Interviewer: The surface this nanobody covers is a largely helical patch on a hemerythrin-like domain-containing protein from Sphingobium.

The target sequence is: MDLDELRRQHAEIGLTARALERAVAEEYQPEGVARLRWQLARQLLTHVALEDRIFYPTLKRSPEASTRDHATALEKELGALGERFRAYMTDWSDMRIGREWPAFCVETRLILDMLMERVGREDRLFDTLSQRRGIDRSPAARSA

The starting nanobody is: EVQLVESGGGLVQAGGSLRLSCVASGITLEDDGIAWYRQPPGNERDWVATIILEFEFYADSVKGRFTVSRDNAKNTLYLQMNSLEPEDTATYYCWDEDNQIWGQGTLVTVSS

The predicted pose of the binder on its target:
Amino acid sequence: MDLDELRRQHAEIGLTARALERAVAEEYQPEGVARLRWQLARQLLTHVALEDRIFYPTLKRSPEASTRDHATALEKELGALGERFRAYMTDWSDMRIGREWPAFCVETRLILDMLMERVGREDRLFDTLSQRRGIDRSPAARSA
Amino acid sequence: EVQLVESGGGLVQAGGSLRLSCVASGITLEDDGIAWYRQPPGNERDWVATIILEFEFYADSVKGRFTVSRDNAKNTLYLQMNSLEPEDTATYYCWDEDNQIWGQGTLVTVSS
């Protein structure tokens, strides 16, 4: 399990999410909204696939019931977030975004809030798992 | 140099089918975000379909009729278009998000 790779992917997702958040804070649609949306989609879905195939199955086999239960709950929420995010991407065509910019901004802020809340919960889980191993392999992350 | 070359467009009757190809060079399609867009006559470009890993995304107007796929060995993105309607008439483009590059496009005309 490479927690450093998962943290790197969280950092990339965070940068793209913040850029999109800034874009939807504008009164009028700026350039690059479609690029940011599809960049975030690629980053998120690639990250989810790695977690679904390796990370969550490993935690669900933990000898600790609290770890299994926490992993099961987060995995379910990630699946639901993925489904909502996919719907958001297809429901908001480029033409609709241009016609309904304020409504798009509201929906985008909501989904970004959900995404970043989930990332924060996973980051805290990564920190817990690093502590249980008795050694922090990433000195920079440990000194935060 | 990065290039995207679309092909497979043409004239087809309503209800017919076409398969478009987008051959990429200078990049590896598996690693990049590549998508299909279309530009109807006199209109803006609209997103059509995207493939990310095993996930396929479709605009509502084409869902159930179009299928996007990728052949990594040929570095080629495909769009299978079935049950074509006159409203599908457009120039179809592939788009590389990471390099910000469009292909030259291939024209699809669907007659009544």

How are substitutions judged?

Designer: Structures and outcomes alike come from comparing computed models, not from measurement. Each round alters the running best, and only improvements carry forward. Numbering is sequential along each chain, not by antibody convention.

Interviewer: Rate binder Gly33 to Glu, in CDR1: helps, hurts or neutral?

Designer: It is predicted to hurt badly. Glycine grazes target Arg42, but despite glutamate's complementary charge, the variant cannot be placed reliably.

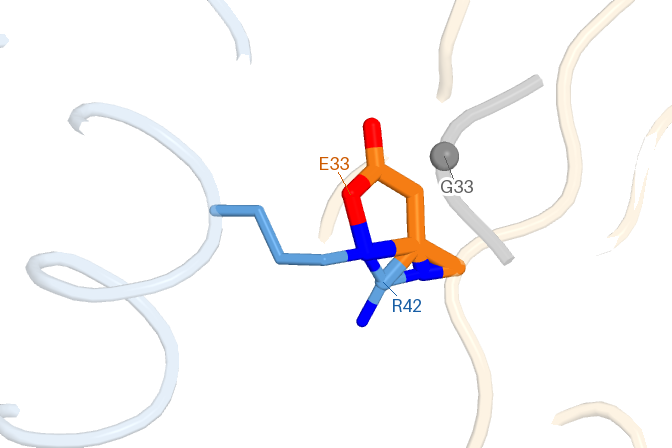
Gly33 to Glu near target Arg42, with the old side chain gray, the new orange and target residues blue. In every panel, a dashed line is a polar contact in that particular model; the discussion ignores those that don't recur across predictions.

Interviewer: Would Thr50 to Lys, Phe57 to Tyr and Glu97 to Asp keep, gain or lose binding?

Designer: They are expected to lose much of it. In CDR2, Thr50 and Phe57 rest against target Trp38, while Glu97 in CDR3 hydrogen-bonds to the target's Gln39 backbone. No dependable complex emerges, and the blame cannot be divided.

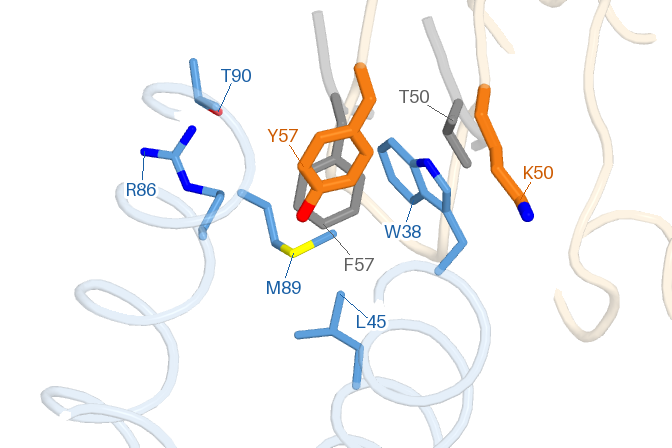
Phe57 to Tyr and Thr50 to Lys near target Trp38, Leu45 and Arg86.

Interviewer: Do Gly33 to Ile, Phe57 to Trp and Tyr58 to His diminish binding?

Designer: No, predicted binding improves, and all three carry forward. Ile33 now lies against target Trp38 and Arg42, while positions 57 and 58 keep their partners. Filling the space beside glycine plausibly helps, though this round does not isolate it.

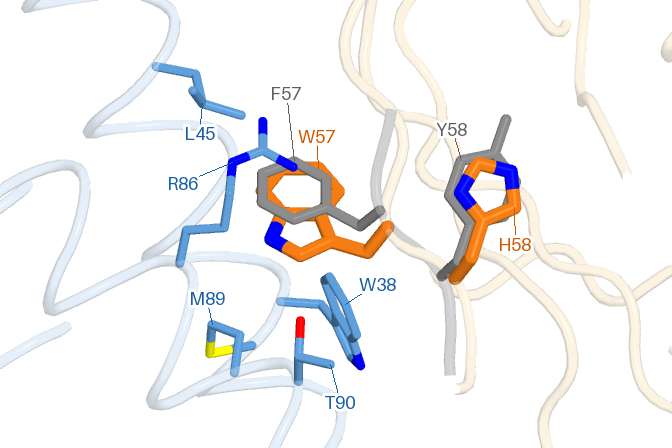
Phe57 to Trp and Tyr58 to His near target Trp38, Arg86 and Thr90.

Interviewer: Does returning Trp57 to Phe help or hurt?

Designer: It helps greatly in the model and joins the running best. Phenylalanine retains target Trp38, Leu45 and Arg86 and adds Met89 and Thr90, suggesting that the smaller ring seats better between the helices.

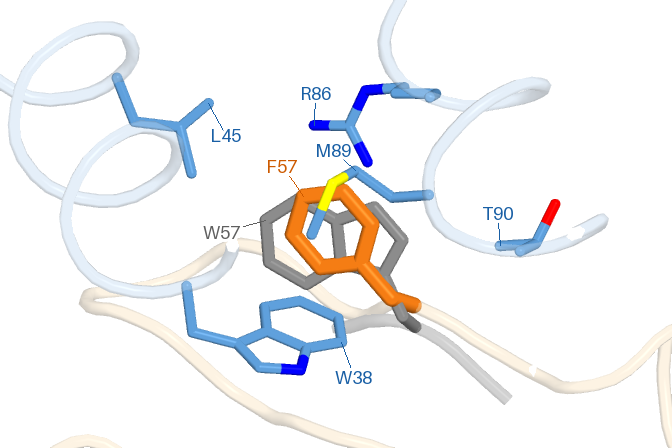
Trp57 to Phe near target Trp38, Met89 and Thr90.

Interviewer: Should Ile52 to Tyr, in CDR2, gain or lose binding?

Designer: A large loss is predicted. Isoleucine touches target Trp38, Ala41, Arg42 and Leu45. Tyrosine keeps only Arg42 and hydrogen-bonds to target Thr46, apparently too bulky for the original niche.

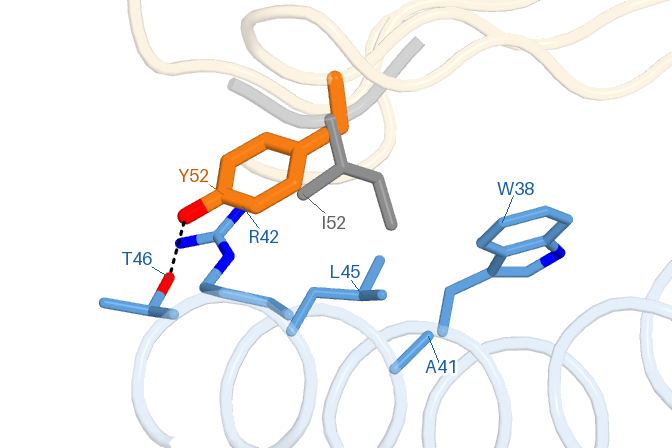
Ile52 to Tyr near target Trp38, Arg42 and Thr46.

Interviewer: Is binding diminished by Asp98 to Tyr, in CDR3?

Designer: Yes, in the prediction. A salt bridge to target Arg42 gives way to glancing contacts with Arg35, Gln39 and Arg42, which probably cannot replace the charge pairing.

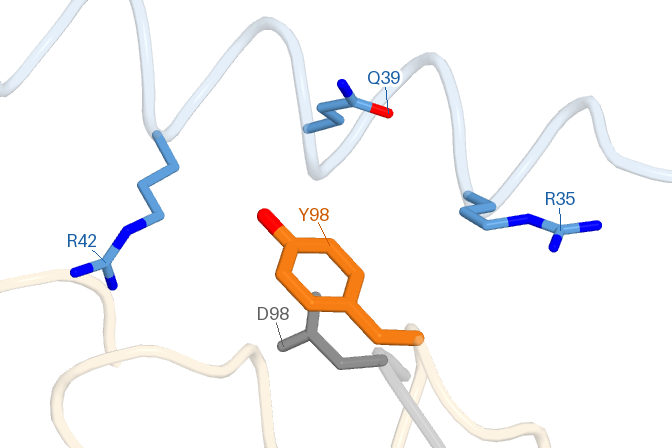
Asp98 to Tyr near target Arg35, Gln39 and Arg42.

Interviewer: How do you rate Asp31 to Gly with Ala59 to Leu?

Designer: They are predicted to help, and both stay. Position 31 keeps its backbone hydrogen bond to target Arg42, which needs no side chain. Leu59 newly brushes target Ser93, and the binder's framework Asp46 gains hydrogen bonds to target Ser93 and Asp94. Either substitution could be responsible.

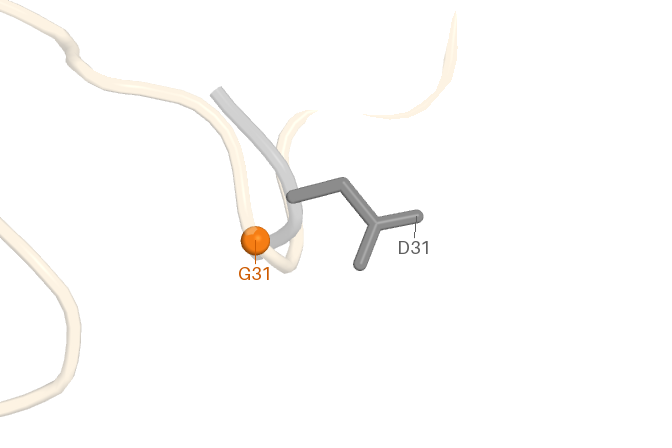
Asp31 to Gly, with no target residue close enough to draw.

Interviewer: Would Gly31 to Asp with Ile33 to Gly keep, gain or lose binding?

Designer: A large loss is expected, with no reliable placement. Asp31 is tolerated in earlier rounds, so removing isoleucine from target Trp38 and Arg42 is the likelier cause.

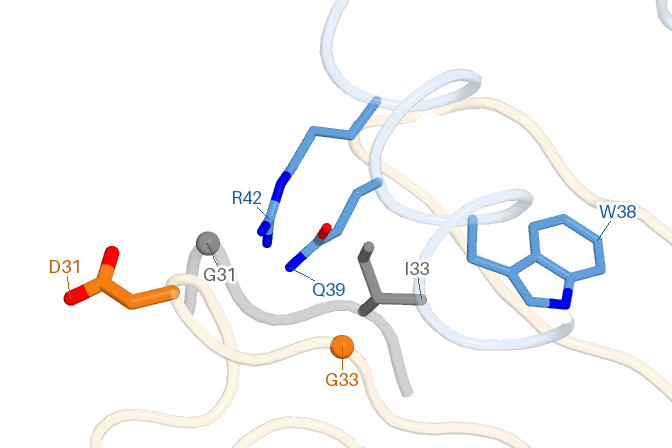
Ile33 to Gly and Gly31 to Asp, overlaid on the earlier pose near target Trp38 and Arg42.

Interviewer: Do Thr50 to Ser, Phe57 to Trp and Asp98 to Ser diminish binding?

Designer: Yes, predicted binding falls sharply, and the docking becomes uncertain. Two contacts with target Trp38 are altered and the charge paired with Arg42 disappears, so the costs may accumulate.

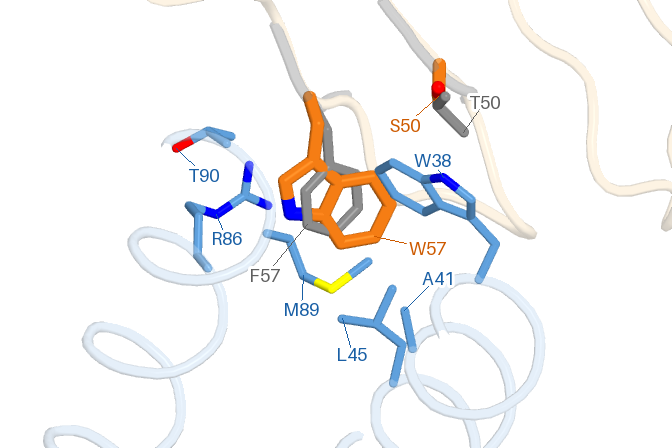
Phe57 to Trp and Thr50 to Ser, overlaid on the earlier pose near target Trp38 and Leu45.

Interviewer: Ile33 to Leu with Ile52 to Arg: helpful, harmful or neutral?

Designer: Very harmful in the model, which finds no convincing arrangement. Both isoleucines contact target Trp38 and Arg42. Arginine may bring unwelcome positive charge beside Arg42, but leucine's different shape could also matter.

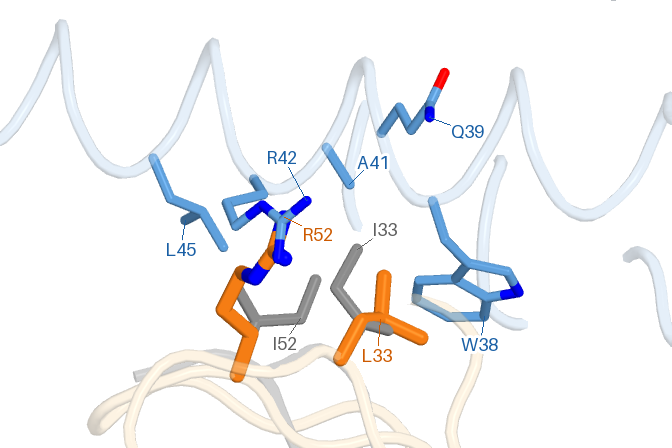
Ile52 to Arg and Ile33 to Leu, overlaid on the earlier pose near target Trp38 and Arg42.

Interviewer: What happens to binding with Ile52 to Leu, His58 to Tyr and Glu97 to Gln?

Designer: It is expected to stay about level, so the running best stands. Leucine keeps isoleucine's partners, and position 58 still skims target Thr90. Glu97 by now hydrogen-bonds to the target's Arg35 backbone, and glutamine does likewise, suggesting the charge is dispensable.

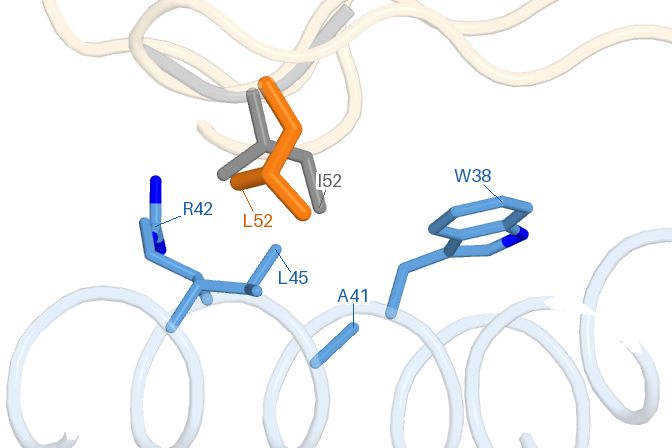
Ile52 to Leu near target Trp38, Ala41, Arg42 and Leu45.

Interviewer: Is binding diminished by Ile33 to Ser with Phe55 to Gly?

Designer: Yes, severely, as modelled. Ser33 loses target Trp38 and scarcely reaches Arg42, while Gly55 in CDR2 gives up the ring's packing against target Leu45. Both probably leave hydrophobic surface uncovered.

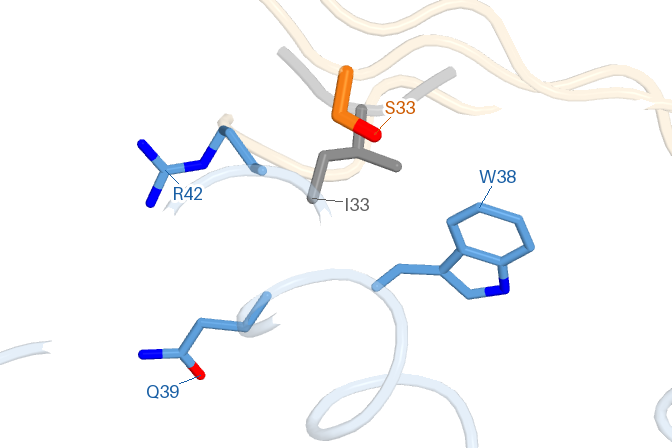
Ile33 to Ser near target Trp38, Gln39 and Arg42.

Interviewer: Rate Phe57 to Ser with Asp98 to Tyr.

Designer: The pair is predicted to hurt greatly, leaving no trustworthy complex. It removes the ring spanning both target helices, probably compounding the loss of the salt bridge to target Arg42.

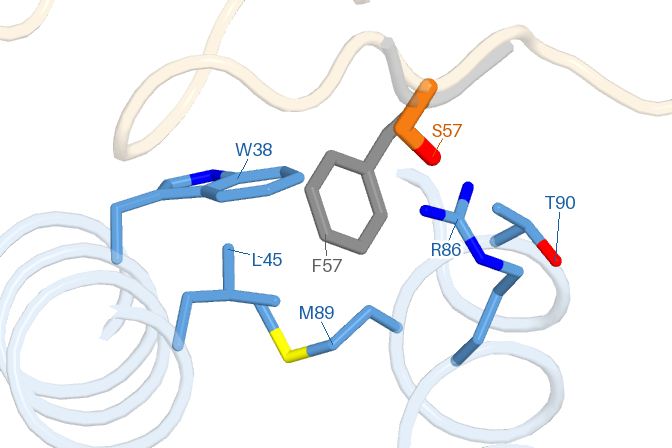
Phe57 to Ser, overlaid on the earlier pose near target Trp38, Leu45 and Met89.

Interviewer: Would Phe55 to Tyr keep, gain or lose binding?

Designer: It is expected to keep roughly the same binding and is not adopted. Either ring leans on target Leu45, so the hydroxyl seems to add little.

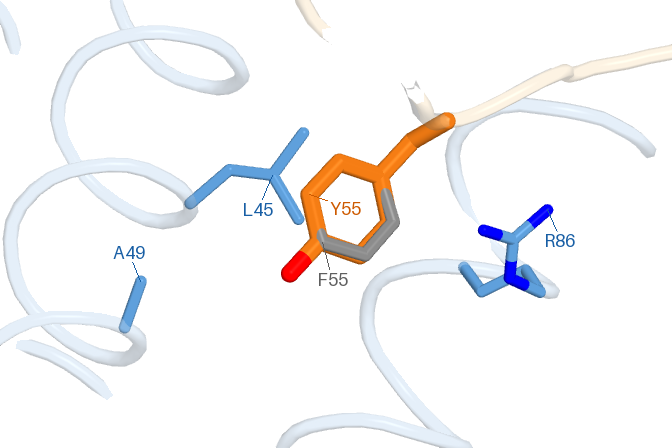
Phe55 to Tyr near target Leu45, Ala49 and Arg86.

Interviewer: Does Ile33 to Lys with Thr50 to Ala diminish binding?

Designer: Yes, computed binding drops. Lysine retains target Trp38 but loses Arg42, perhaps through charge repulsion, and the shorter alanine hardly reaches Trp38. Binder Tyr37 also loses its hydrogen bond to target Asp94.

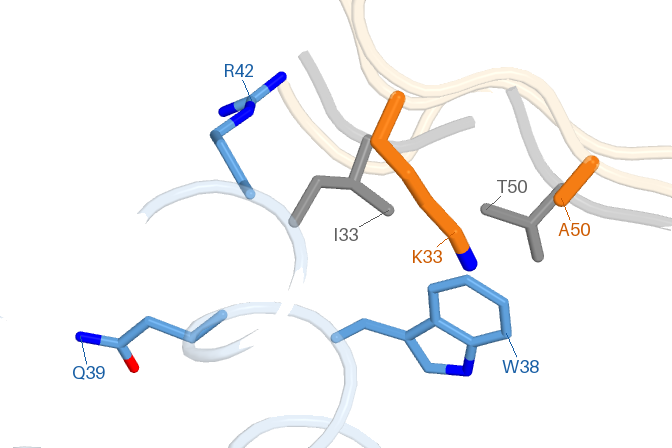
Ile33 to Lys and Thr50 to Ala near target Trp38 and Arg42.

Interviewer: Do Ile33 to Trp, His58 to Ser and Glu97 to Met help or hurt?

Designer: They hurt greatly in the prediction. Trp33 keeps target Trp38 but loses Arg42, and Ser58 still grazes target Thr90. Met97 meets target Arg35, Trp38 and Gln39 but forfeits the backbone hydrogen bond. The added packing apparently cannot offset those losses.

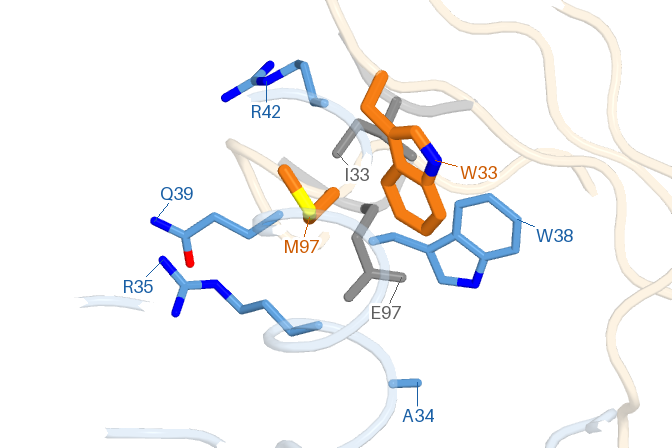
Glu97 to Met and Ile33 to Trp near target Arg35, Trp38 and Arg42.

Interviewer: Which design is best overall?

Designer: The one carrying Asp31 to Gly, Gly33 to Ile, Tyr58 to His and Ala59 to Leu. It is predicted to bind far better than the start, with a confidently modelled interface.

Its sequence is: EVQLVESGGGLVQAGGSLRLSCVASGITLEGDIIAWYRQPPGNERDWVATIILEFEFHLDSVKGRFTVSRDNAKNTLYLQMNSLEPEDTATYYCWDEDNQIWGQGTLVTVSS

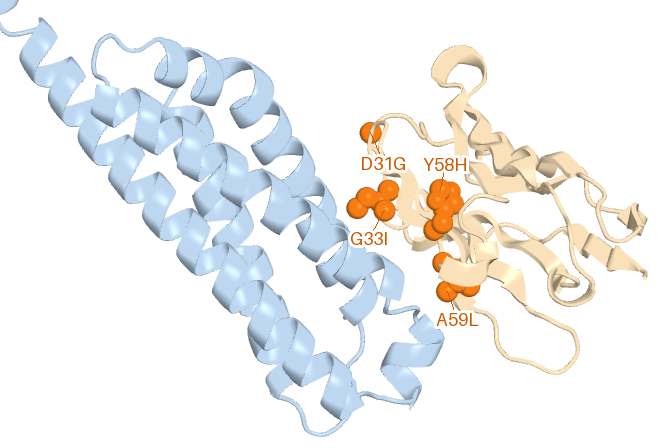
The final complex, target pale blue and binder pale orange, with side chains that differ from the start as orange spheres.

Interviewer: What does this target want from a binder?

Designer: The predictions favor closely fitted hydrophobic side chains around target Trp38 and Leu45. On the binder, that means isoleucine at 33, isoleucine or leucine at 52, phenylalanine or tyrosine at 55 and phenylalanine at 57, with Thr50 alongside. They also favor Asp98 opposite target Arg42, and a side chain at 97 that can hydrogen-bond to the target backbone. Framework Tyr37, Asp46 and Trp47 extend the interface, though no round varies them.

The models disfavor larger rings at 52 or 57 and losing the salt bridge. Designs that put charge at 33, 50 or 52, or shrink the packing residues, also fare poorly, though mostly in combinations that leave the individual causes uncertain.